Engineer: What surface of the target does the binder cover? The target is TeaD, a TRAP-T-associated universal stress protein from Eubacteriales, and the binder is an 85-residue minibinder.
Target: MYKKALIALDGSAPSFRAVEAAIKMTGSIGEISLIYVVNLPHVNAPADGQIMDFFPPQYYKELTKTAQEVLDKAEQMLAPYHKTTKIIESGPPAETILHIAEKDHYDLIIMGSRGLNSIQKLFLGSVSNKVLSLAQPAVLLVK
Starting binder: QTVTVEPETDGKGKIRFSYRILREDDRPVTVDLFAFIFNEDNRLVRMYSRTIRRLRSPGENRFSLDVSTDYPVRIVFGEVEPRPD

In silico complex, binder last:
């Protein structure tokens, strides 16, 4: 029985097969979070102003539209089985996944064995390799 | 149609966003709850969301989103966004 699983998505077919694997494990997983790691632009707030007066929430929603669409699709697939939390975080993918899994006490990471760059089908992707090598919790890689 | 969002921290890196949605009718709607986390450099570092599907209850509806922060944050805020079913 896993208490809390983190599913990492990047919009690739293997990442959605990771969602399907979690569905097959519905009775064995308590909480599920979905994460899409992005590279958000660095913005500087004015020295004496509030950031939301110059960069409103709609600005960030536009910047993350692709991530939201991927996570929404995954959430829709899981909705009959689990209520899920969707996470968009800025940073290098493997390190971000590892950090969140540790900080928020996930005991299972589920991800595709390869990302959007599937030209090298005989090898694991760089993100999945790093996560598998360094993660403390169980890792399920889905082809 | 009236929305209130209140973030509350335990001082130890956990933040609870409490959402209150006052509905005027029972027409089903889907809403997204959002939480935005900015660090001390004024960068958005994390965005959480949860979808509440087919909310039908008139009157007051309450939801919470519990999130963790692993760094000093400067600004946290939440939002509720309705969307078509």

Analyst: It covers the target's strand T85–E89, plus helix residues on either side: P57, Y60, K61, Q68 and E75 in one region, H99, I100, K103 and D104 in another. The binder's strand 4 lies along the target's strand, sharing backbone H-bonds with it. Its F34, F36 and F38 face K61, P57 and Y60. Everything here, structures and outcomes alike, is computed; no binding has been measured.

Engineer: The starting design is the first reference. Round 1 is a single change, L65→E, on the binder's strand 5. The leucine only grazes the target's T85. Does a charge matter there?

Analyst: It does: the variant underperforms the reference by a wide margin in silico, so L65 stays. The model no longer places the complex with confidence, leaving no new contacts to read. So slight a touch on T85 doesn't explain the size of the loss; perhaps the leucine supports the binder's own fold, which a charge would disturb.

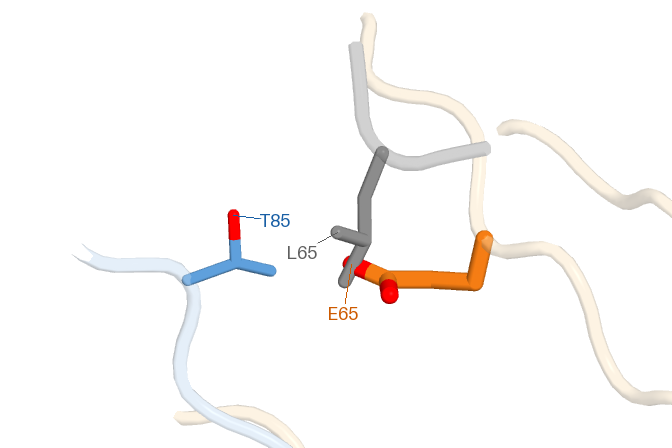
The L65→E change near the target's T85, with the old side chain in gray, the new one in orange and the target in blue. These views use one predicted model apiece and draw its polar contacts as dashes; the description keeps to bonds found in a majority of the models.

Engineer: Round 2 combines D41→R and Y71→R, both in binder loops, with E79→D on strand 6. D41 lightly touches the target's V43, Y71 lightly touches its E89, and E79 forms a salt bridge with its K61.

Analyst: In silico the trio performs on par with the reference and isn't carried forward. R71 gains a salt bridge with the target's E89, R41 finds no lasting partner, and D79 swaps its salt bridge for packing on P57. One charge pair gained and one lost may roughly cancel.

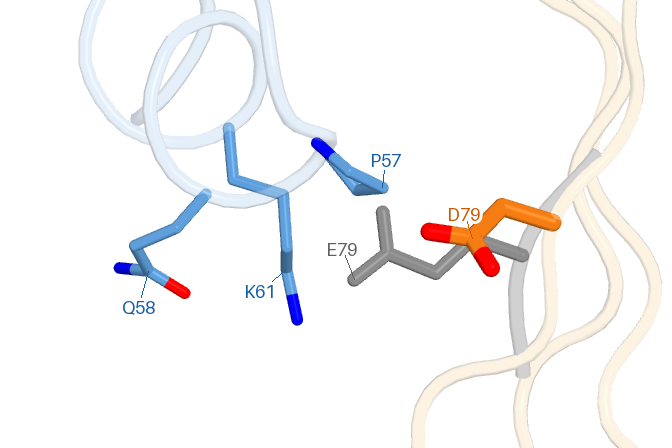
The E79→D change beside the target's P57, Q58 and K61.

Engineer: Round 3 changes four binder residues: F34→Y on strand 3, N42→R and R53→F in loops, and F77→L on strand 6. F34 packs on the target's K61, N42 on A45, and F77 on M52 and P57. R53 has a salt bridge with E75.

Analyst: This set outperforms the reference in silico, and all four changes carry forward. Y34 still covers K61 and adds an H-bond to the target's Q68. R42 now packs on I51, and F53 lies against E75 and A79, while L77 keeps only a light touch on P57. The tyrosine's added polar group plausibly helps beside Q68, but the four changes can't be credited separately.

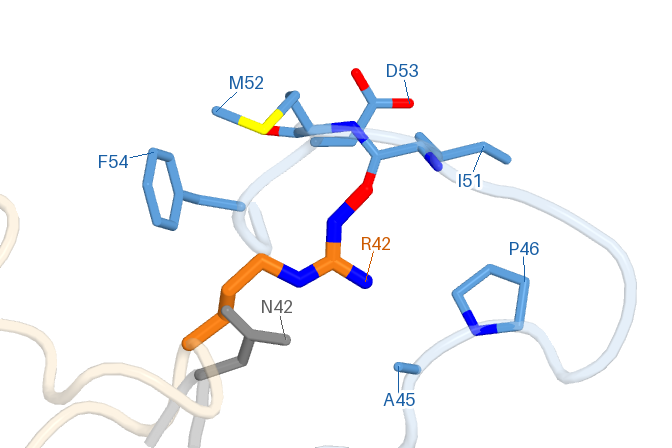
The N42→R change near the target's A45, P46, I51, M52, D53 and F54.

Engineer: Round 4 tries V45→A and R50→T on strand 4, with L55→F in a loop. V45 shares a backbone-to-backbone H-bond with the target's S90, R50 sits near the like-charged K83, and L55 has no steady contact.

Analyst: The trio underperforms by a wide margin in silico, and the reference is unchanged. The predicted complex is too uncertain to show what replaces the old contacts. Those contacts don't account for the drop, and nothing here says which change is responsible.

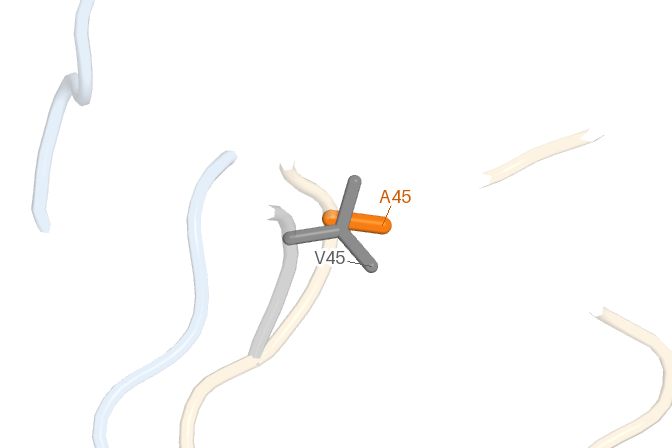
The V45→A change, with no target residue close enough to be drawn.

Engineer: Round 5 takes F38→Y on strand 3, V45→S and R46→Q on strand 4, and R83→E in a loop. F38 packs on the target's Y60. R46 packs on I87, E89 and I100 and has a salt bridge with E89. R83 pairs with D72, and V45 keeps its backbone bond to S90.

Analyst: The reference stays ahead by a wide margin in silico, and the variant's pose can't be trusted. Two positive charges facing acidic target residues disappear, which probably hurts, though the other changes may contribute.

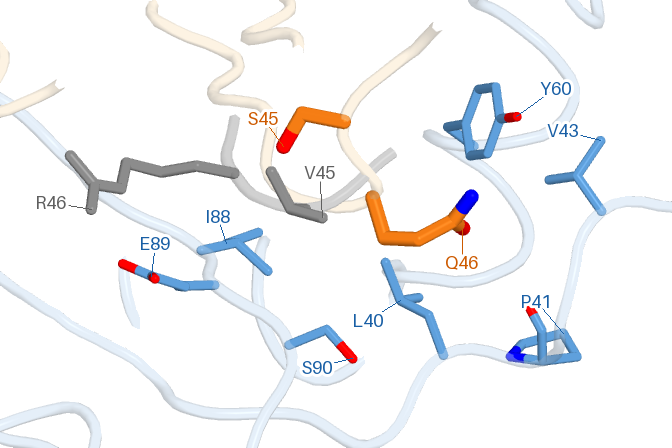
The R46→Q and V45→S changes laid onto the earlier design's pose, near the target's L40, P41, V43, Y60, I88, E89 and S90.

Engineer: Round 6 has R42→M and L44→F in loops, S68→K on strand 5, and R83→E again. R42 packs on the target's I51, L44 on L40 and Y60, S68 H-bonds to D104, and R83 pairs with D72.

Analyst: This one underperforms in silico, plainly but less drastically, and nothing carries forward. F44 keeps L40 and Y60 and reaches S90, and K68 packs on D104. M42, however, only brushes F55, and E83 has no steady contact. Losing the charge pair with D72 is a likely cost, not an isolated one.

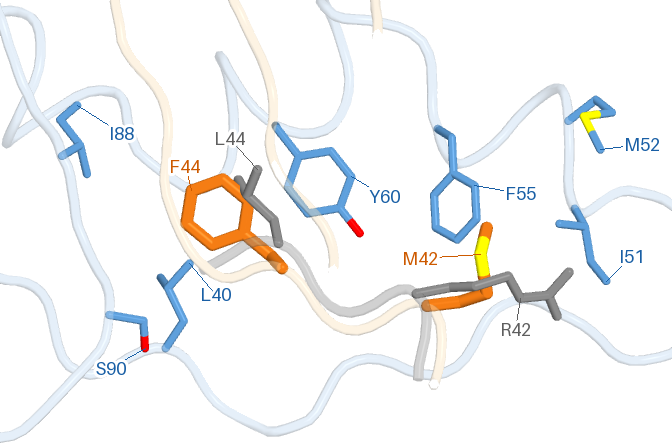
The R42→M and L44→F changes near the target's L40, I51, M52, F55, Y60, I88 and S90.

Engineer: Round 7 rewrites much of strand 3: Y34→E, F36→Y and F38→V, plus R42→I in the loop. Y34 packs on the target's K61 and H-bonds to Q68, F36 packs on P57 and K61, F38 on Y60, and R42 on I51.

Analyst: It falls far short of the reference in silico, with no dependable pose. Swapping F38 for a smaller, non-aromatic valine probably weakens the cover over Y60, but four changes together leave the blame shared.

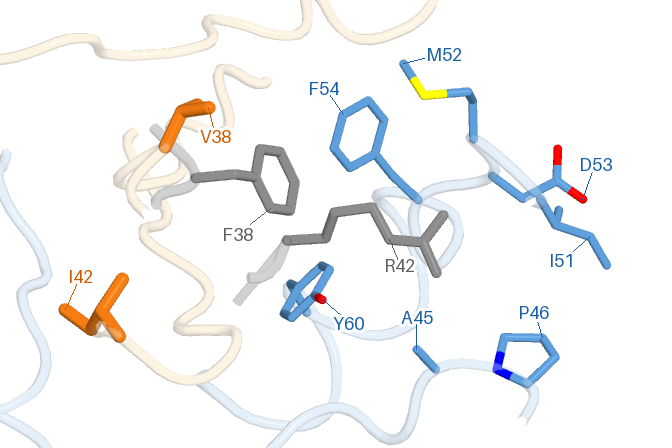
The R42→I and F38→V changes laid onto the earlier design's pose, near the target's A45, P46, I51, M52, D53, F54 and Y60.

Engineer: Round 8 is M47→R alone, on strand 4. The methionine packs on the target's Q68 and I88, and its backbone bonds to that of I88. Could arginine's length serve as well?

Analyst: Not by these predictions: the variant underperforms by a wide margin in silico, and M47 stays. The model loses confidence in the complex. A charged side chain probably suits the greasy neighborhood of I88 poorly.

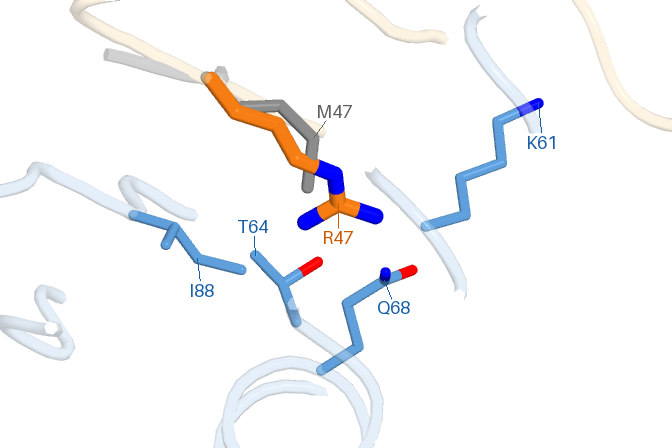
The M47→R change laid onto the earlier design's pose, near the target's K61, T64, Q68 and I88.

Engineer: Round 9 returns to V45→A and R50→T, now with S18→T on strand 2. S18 touches nothing on the target, V45 has its backbone bond to S90, and R50 still sits near K83.

Analyst: This trio outperforms the reference in silico, and all three changes carry forward. T50 H-bonds to the backbone of the target's T84, A45 lightly touches E89 and S90, and L77 now packs on P57. Removing a positive charge from beside K83 is a plausible gain. Since V45→A and R50→T also appear in round 4, L55→F becomes the suspect there, though S18→T differs too.

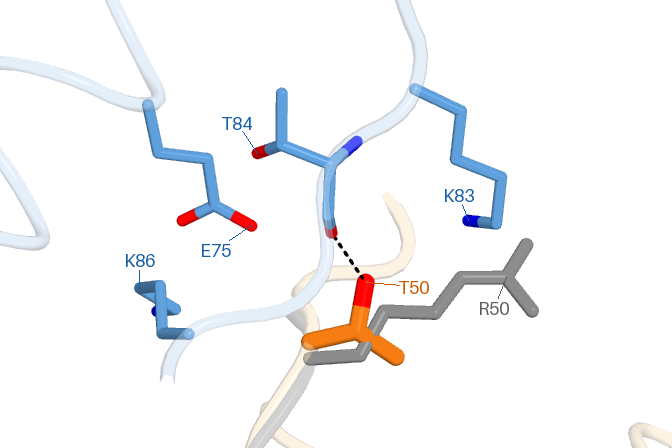
The R50→T change near the target's E75, K83, T84 and K86.

Engineer: Round 10 has F38→M, R46→E, L77→I and E81→H. In the current reference, F38 packs on the target's F54 and Y60, and L77 on F54 and P57. R46 has salt bridges with E89 and D104 as well as its packing, and E81 pairs with K61.

Analyst: The set is far behind the reference in silico, and its interface can't be read. E46 would set a negative charge among negative target residues, a likely source of repulsion, though not a proven sole cause.

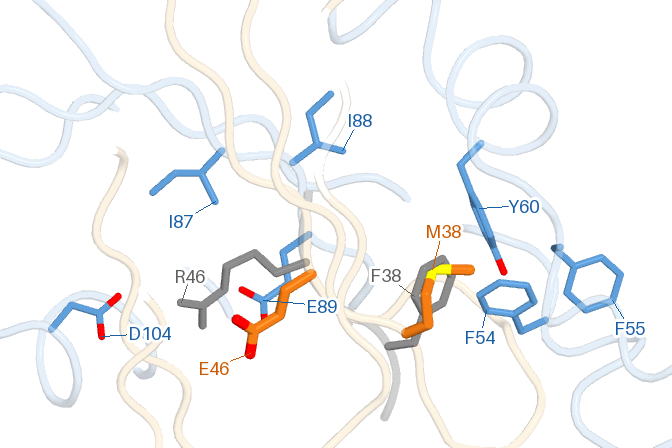
The R46→E and F38→M changes laid onto the earlier design's pose, near the target's F54, F55, Y60, I87, I88, E89 and D104.

Engineer: Round 11 enlarges two aromatics, F36→W and F38→W, and adds D41→G and S68→A. F36 packs on the target's P57 and K61, F38 on F54 and Y60. S68 lightly touches D104, and D41 has no steady contact.

Analyst: It underperforms by a wide margin in silico, again without a confident pose. Tryptophan keeps the aromatic character but is bulkier, so crowding is possible; the combination doesn't settle it.

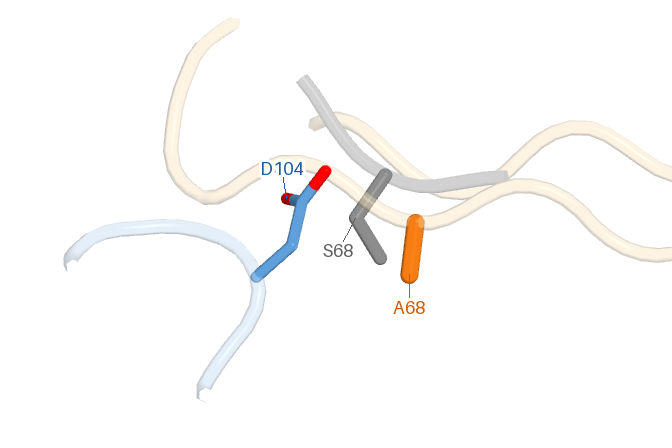
The S68→A change laid onto the earlier design's pose, near the target's D104.

Engineer: Round 12 is Y48→V alone, on strand 4. The tyrosine packs on the target's I87. Is that ring needed?

Analyst: Apparently not: the variant matches the reference in silico, and Y48 is kept. V48 makes only light contact with T85, K86 and I87, while A45 gains a backbone-to-backbone H-bond with S90. That bond may offset the lost packing.

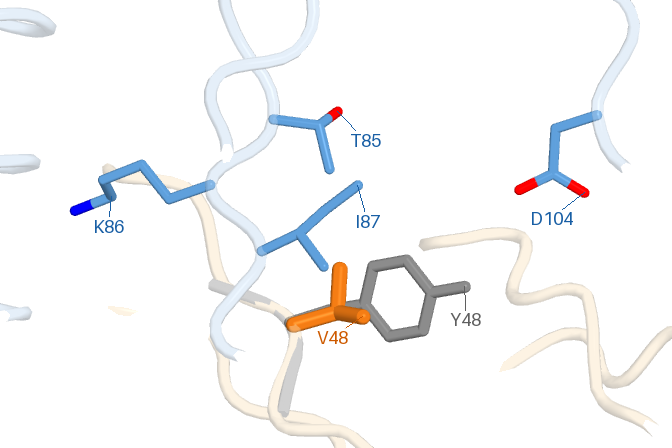
The Y48→V change near the target's T85, K86, I87 and D104.

Engineer: Round 13 combines Y34→E, A45→I, T50→Q and I75→F. Y34 packs on the target's K61 and H-bonds to Q68, A45 grazes E89 and S90, T50 bonds to the backbone of T84, and I75 packs on F54.

Analyst: The reference wins by a wide margin in silico, although this time the contacts can be read. E34 forms a salt bridge with K61, but E79 loses its own. I45 regains the backbone bond to S90, Q50 packs on K83 and H-bonds to T85, and F75 moves to M52. M47 no longer packs on Q68. The new charge at 34 perhaps just competes for K61, which wouldn't by itself explain so large a drop.

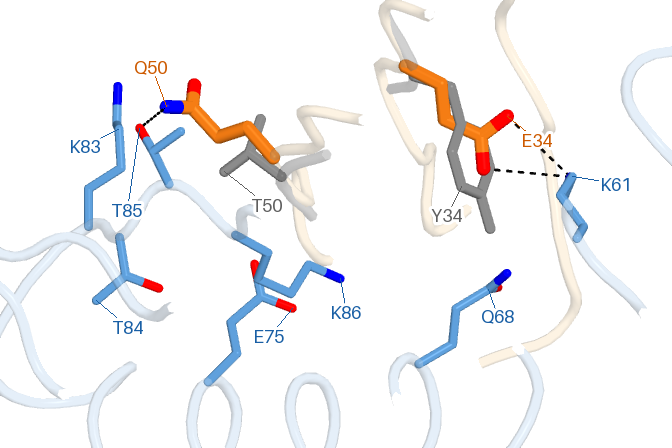
The T50→Q and Y34→E changes near the target's K61, Q68, E75, K83, T84, T85 and K86.

Engineer: Round 14 is V67→G alone, on strand 5. The valine has no steady target contact.

Analyst: The glycine outperforms the reference in silico and carries forward. It touches the target no more than the valine did, so the contacts don't explain the gain.

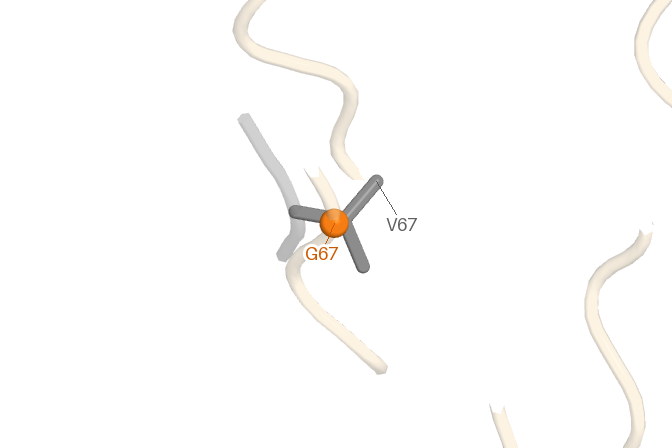
The V67→G change, with no target residue close enough to be drawn.

Engineer: Round 15 has R46→K, D70→L and E81→K. R46 packs on the target's I87, E89 and I100 and pairs with E89 and D104. D70 H-bonds to H99 and has a salt bridge with K103, and E81 pairs with K61.

Analyst: It underperforms by a wide margin in silico, with no reliable pose. K46 keeps its charge, but the changes at 70 and 81 remove negative partners from two target lysines, and K81 would face K61 with like charge. That is the likelier problem, though lysine at 46 isn't cleared.

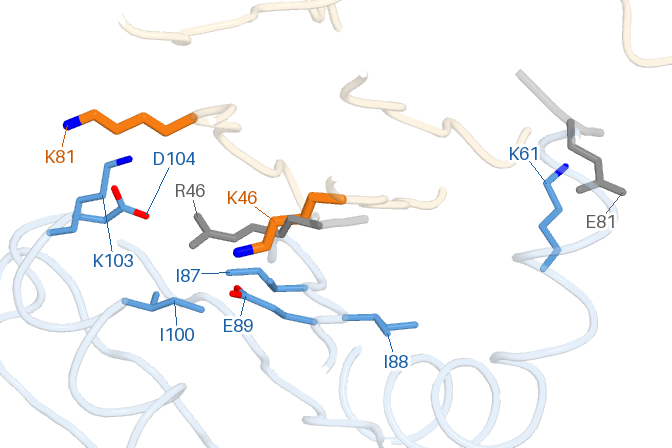
The R46→K and E81→K changes laid onto the earlier design's pose, near the target's K61, I87, I88, E89, I100, K103 and D104.

Engineer: Round 16 isolates E79→D, on strand 6, where the glutamate pairs with the target's K61.

Analyst: The two are level in silico, and E79 is retained. D79 keeps the salt bridge with K61 and also packs on P57. The preserved negative charge probably explains the tolerance.

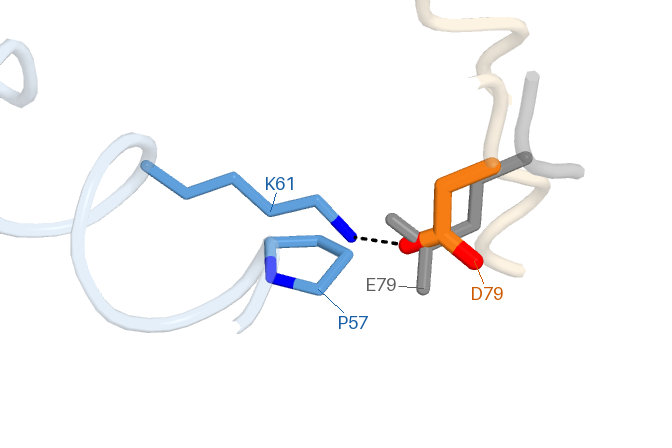
The E79→D change near the target's P57 and K61.

Engineer: Round 17 puts M47→E and T51→A on strand 4, S68→T on strand 5, and E79→Q on strand 6. M47 packs on the target's Q68 and I88, T51 H-bonds to E75 and K86, S68 to D104, and E79 pairs with K61.

Analyst: The group trails the reference by a wide margin in silico, and its pose is unresolved. A charge at 47 likely fits badly beside I88, as with arginine, but the loss of polar partners elsewhere may matter too.

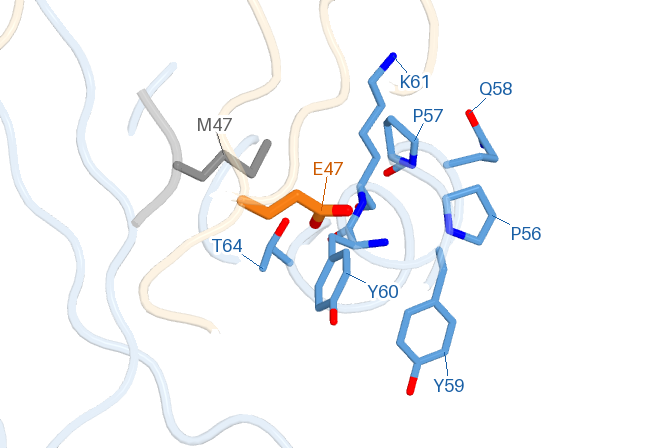
The M47→E change laid onto the earlier design's pose, near the target's P56, P57, Q58, Y59, Y60, K61 and T64.

Engineer: Round 18 is F38→E alone, on strand 3. The phenylalanine packs on the target's Y60.

Analyst: It underperforms by a wide margin in silico, and F38 stays. No confident complex emerges. Replacing an aromatic ring with a charge probably forfeits the packing on Y60.

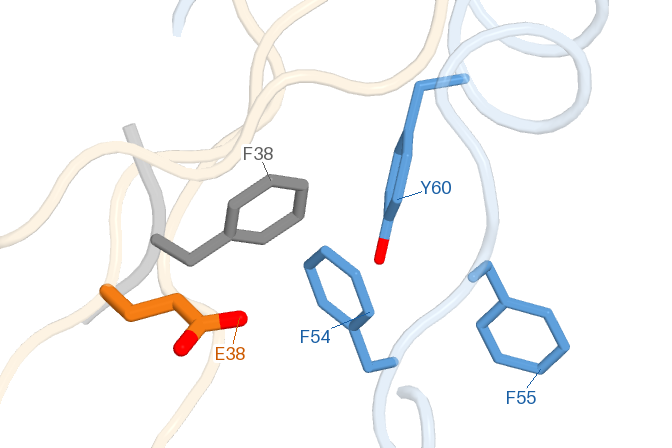
The F38→E change laid onto the earlier design's pose, near the target's F54, F55 and Y60.

Engineer: Which design is best overall, and what does it contain?

Analyst: The reference from round 14. It carries F34→Y, N42→R, R53→F, F77→L, S18→T, V45→A, R50→T and V67→G, and is predicted to outperform the starting design by a wide margin.
Final binder: QTVTVEPETDGKGKIRFTYRILREDDRPVTVDLYAFIFNEDRRLARMYSTTIFRLRSPGENRFSLDGSTDYPVRIVLGEVEPRPD

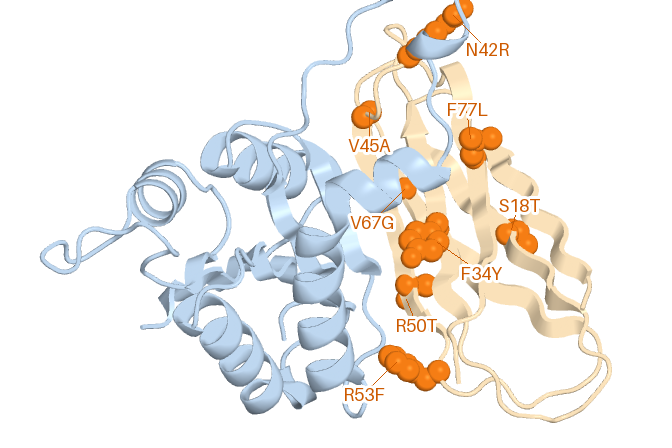
The whole final complex, with the target in pale blue, the binder in pale orange and the side chains that differ from the start as orange spheres.

Engineer: What does this target want from a binder?

Analyst: The predictions favor an uncharged, greasy side chain at binder position 47, against the target's I88 and Q68, and an aromatic one at 38, over Y60. Phenylalanine is the safe choice at 38, since tyrosine and tryptophan appear only in losing groups. Tyrosine at 34 suits K61 and Q68, while glutamate there appears only in losing groups.

Charge should complement the target. Arginine at 46 faces E89 and D104, and every replacement tried there sits in a losing group. Negative residues at 79 and 81 face K61, and aspartate serves about as well as glutamate at 79. D70 pairs with K103, and R83 with D72. At 50, a small polar threonine looks better than an arginine near K83, with some doubt because it was never tested alone.

Avoid charges at 38 and 47, and reversed charges opposite the target's lysines and acids. Position 48 is more forgiving. Positions 65 and 67 show that residues with little or no target contact can still shift the prediction strongly, so they deserve testing too.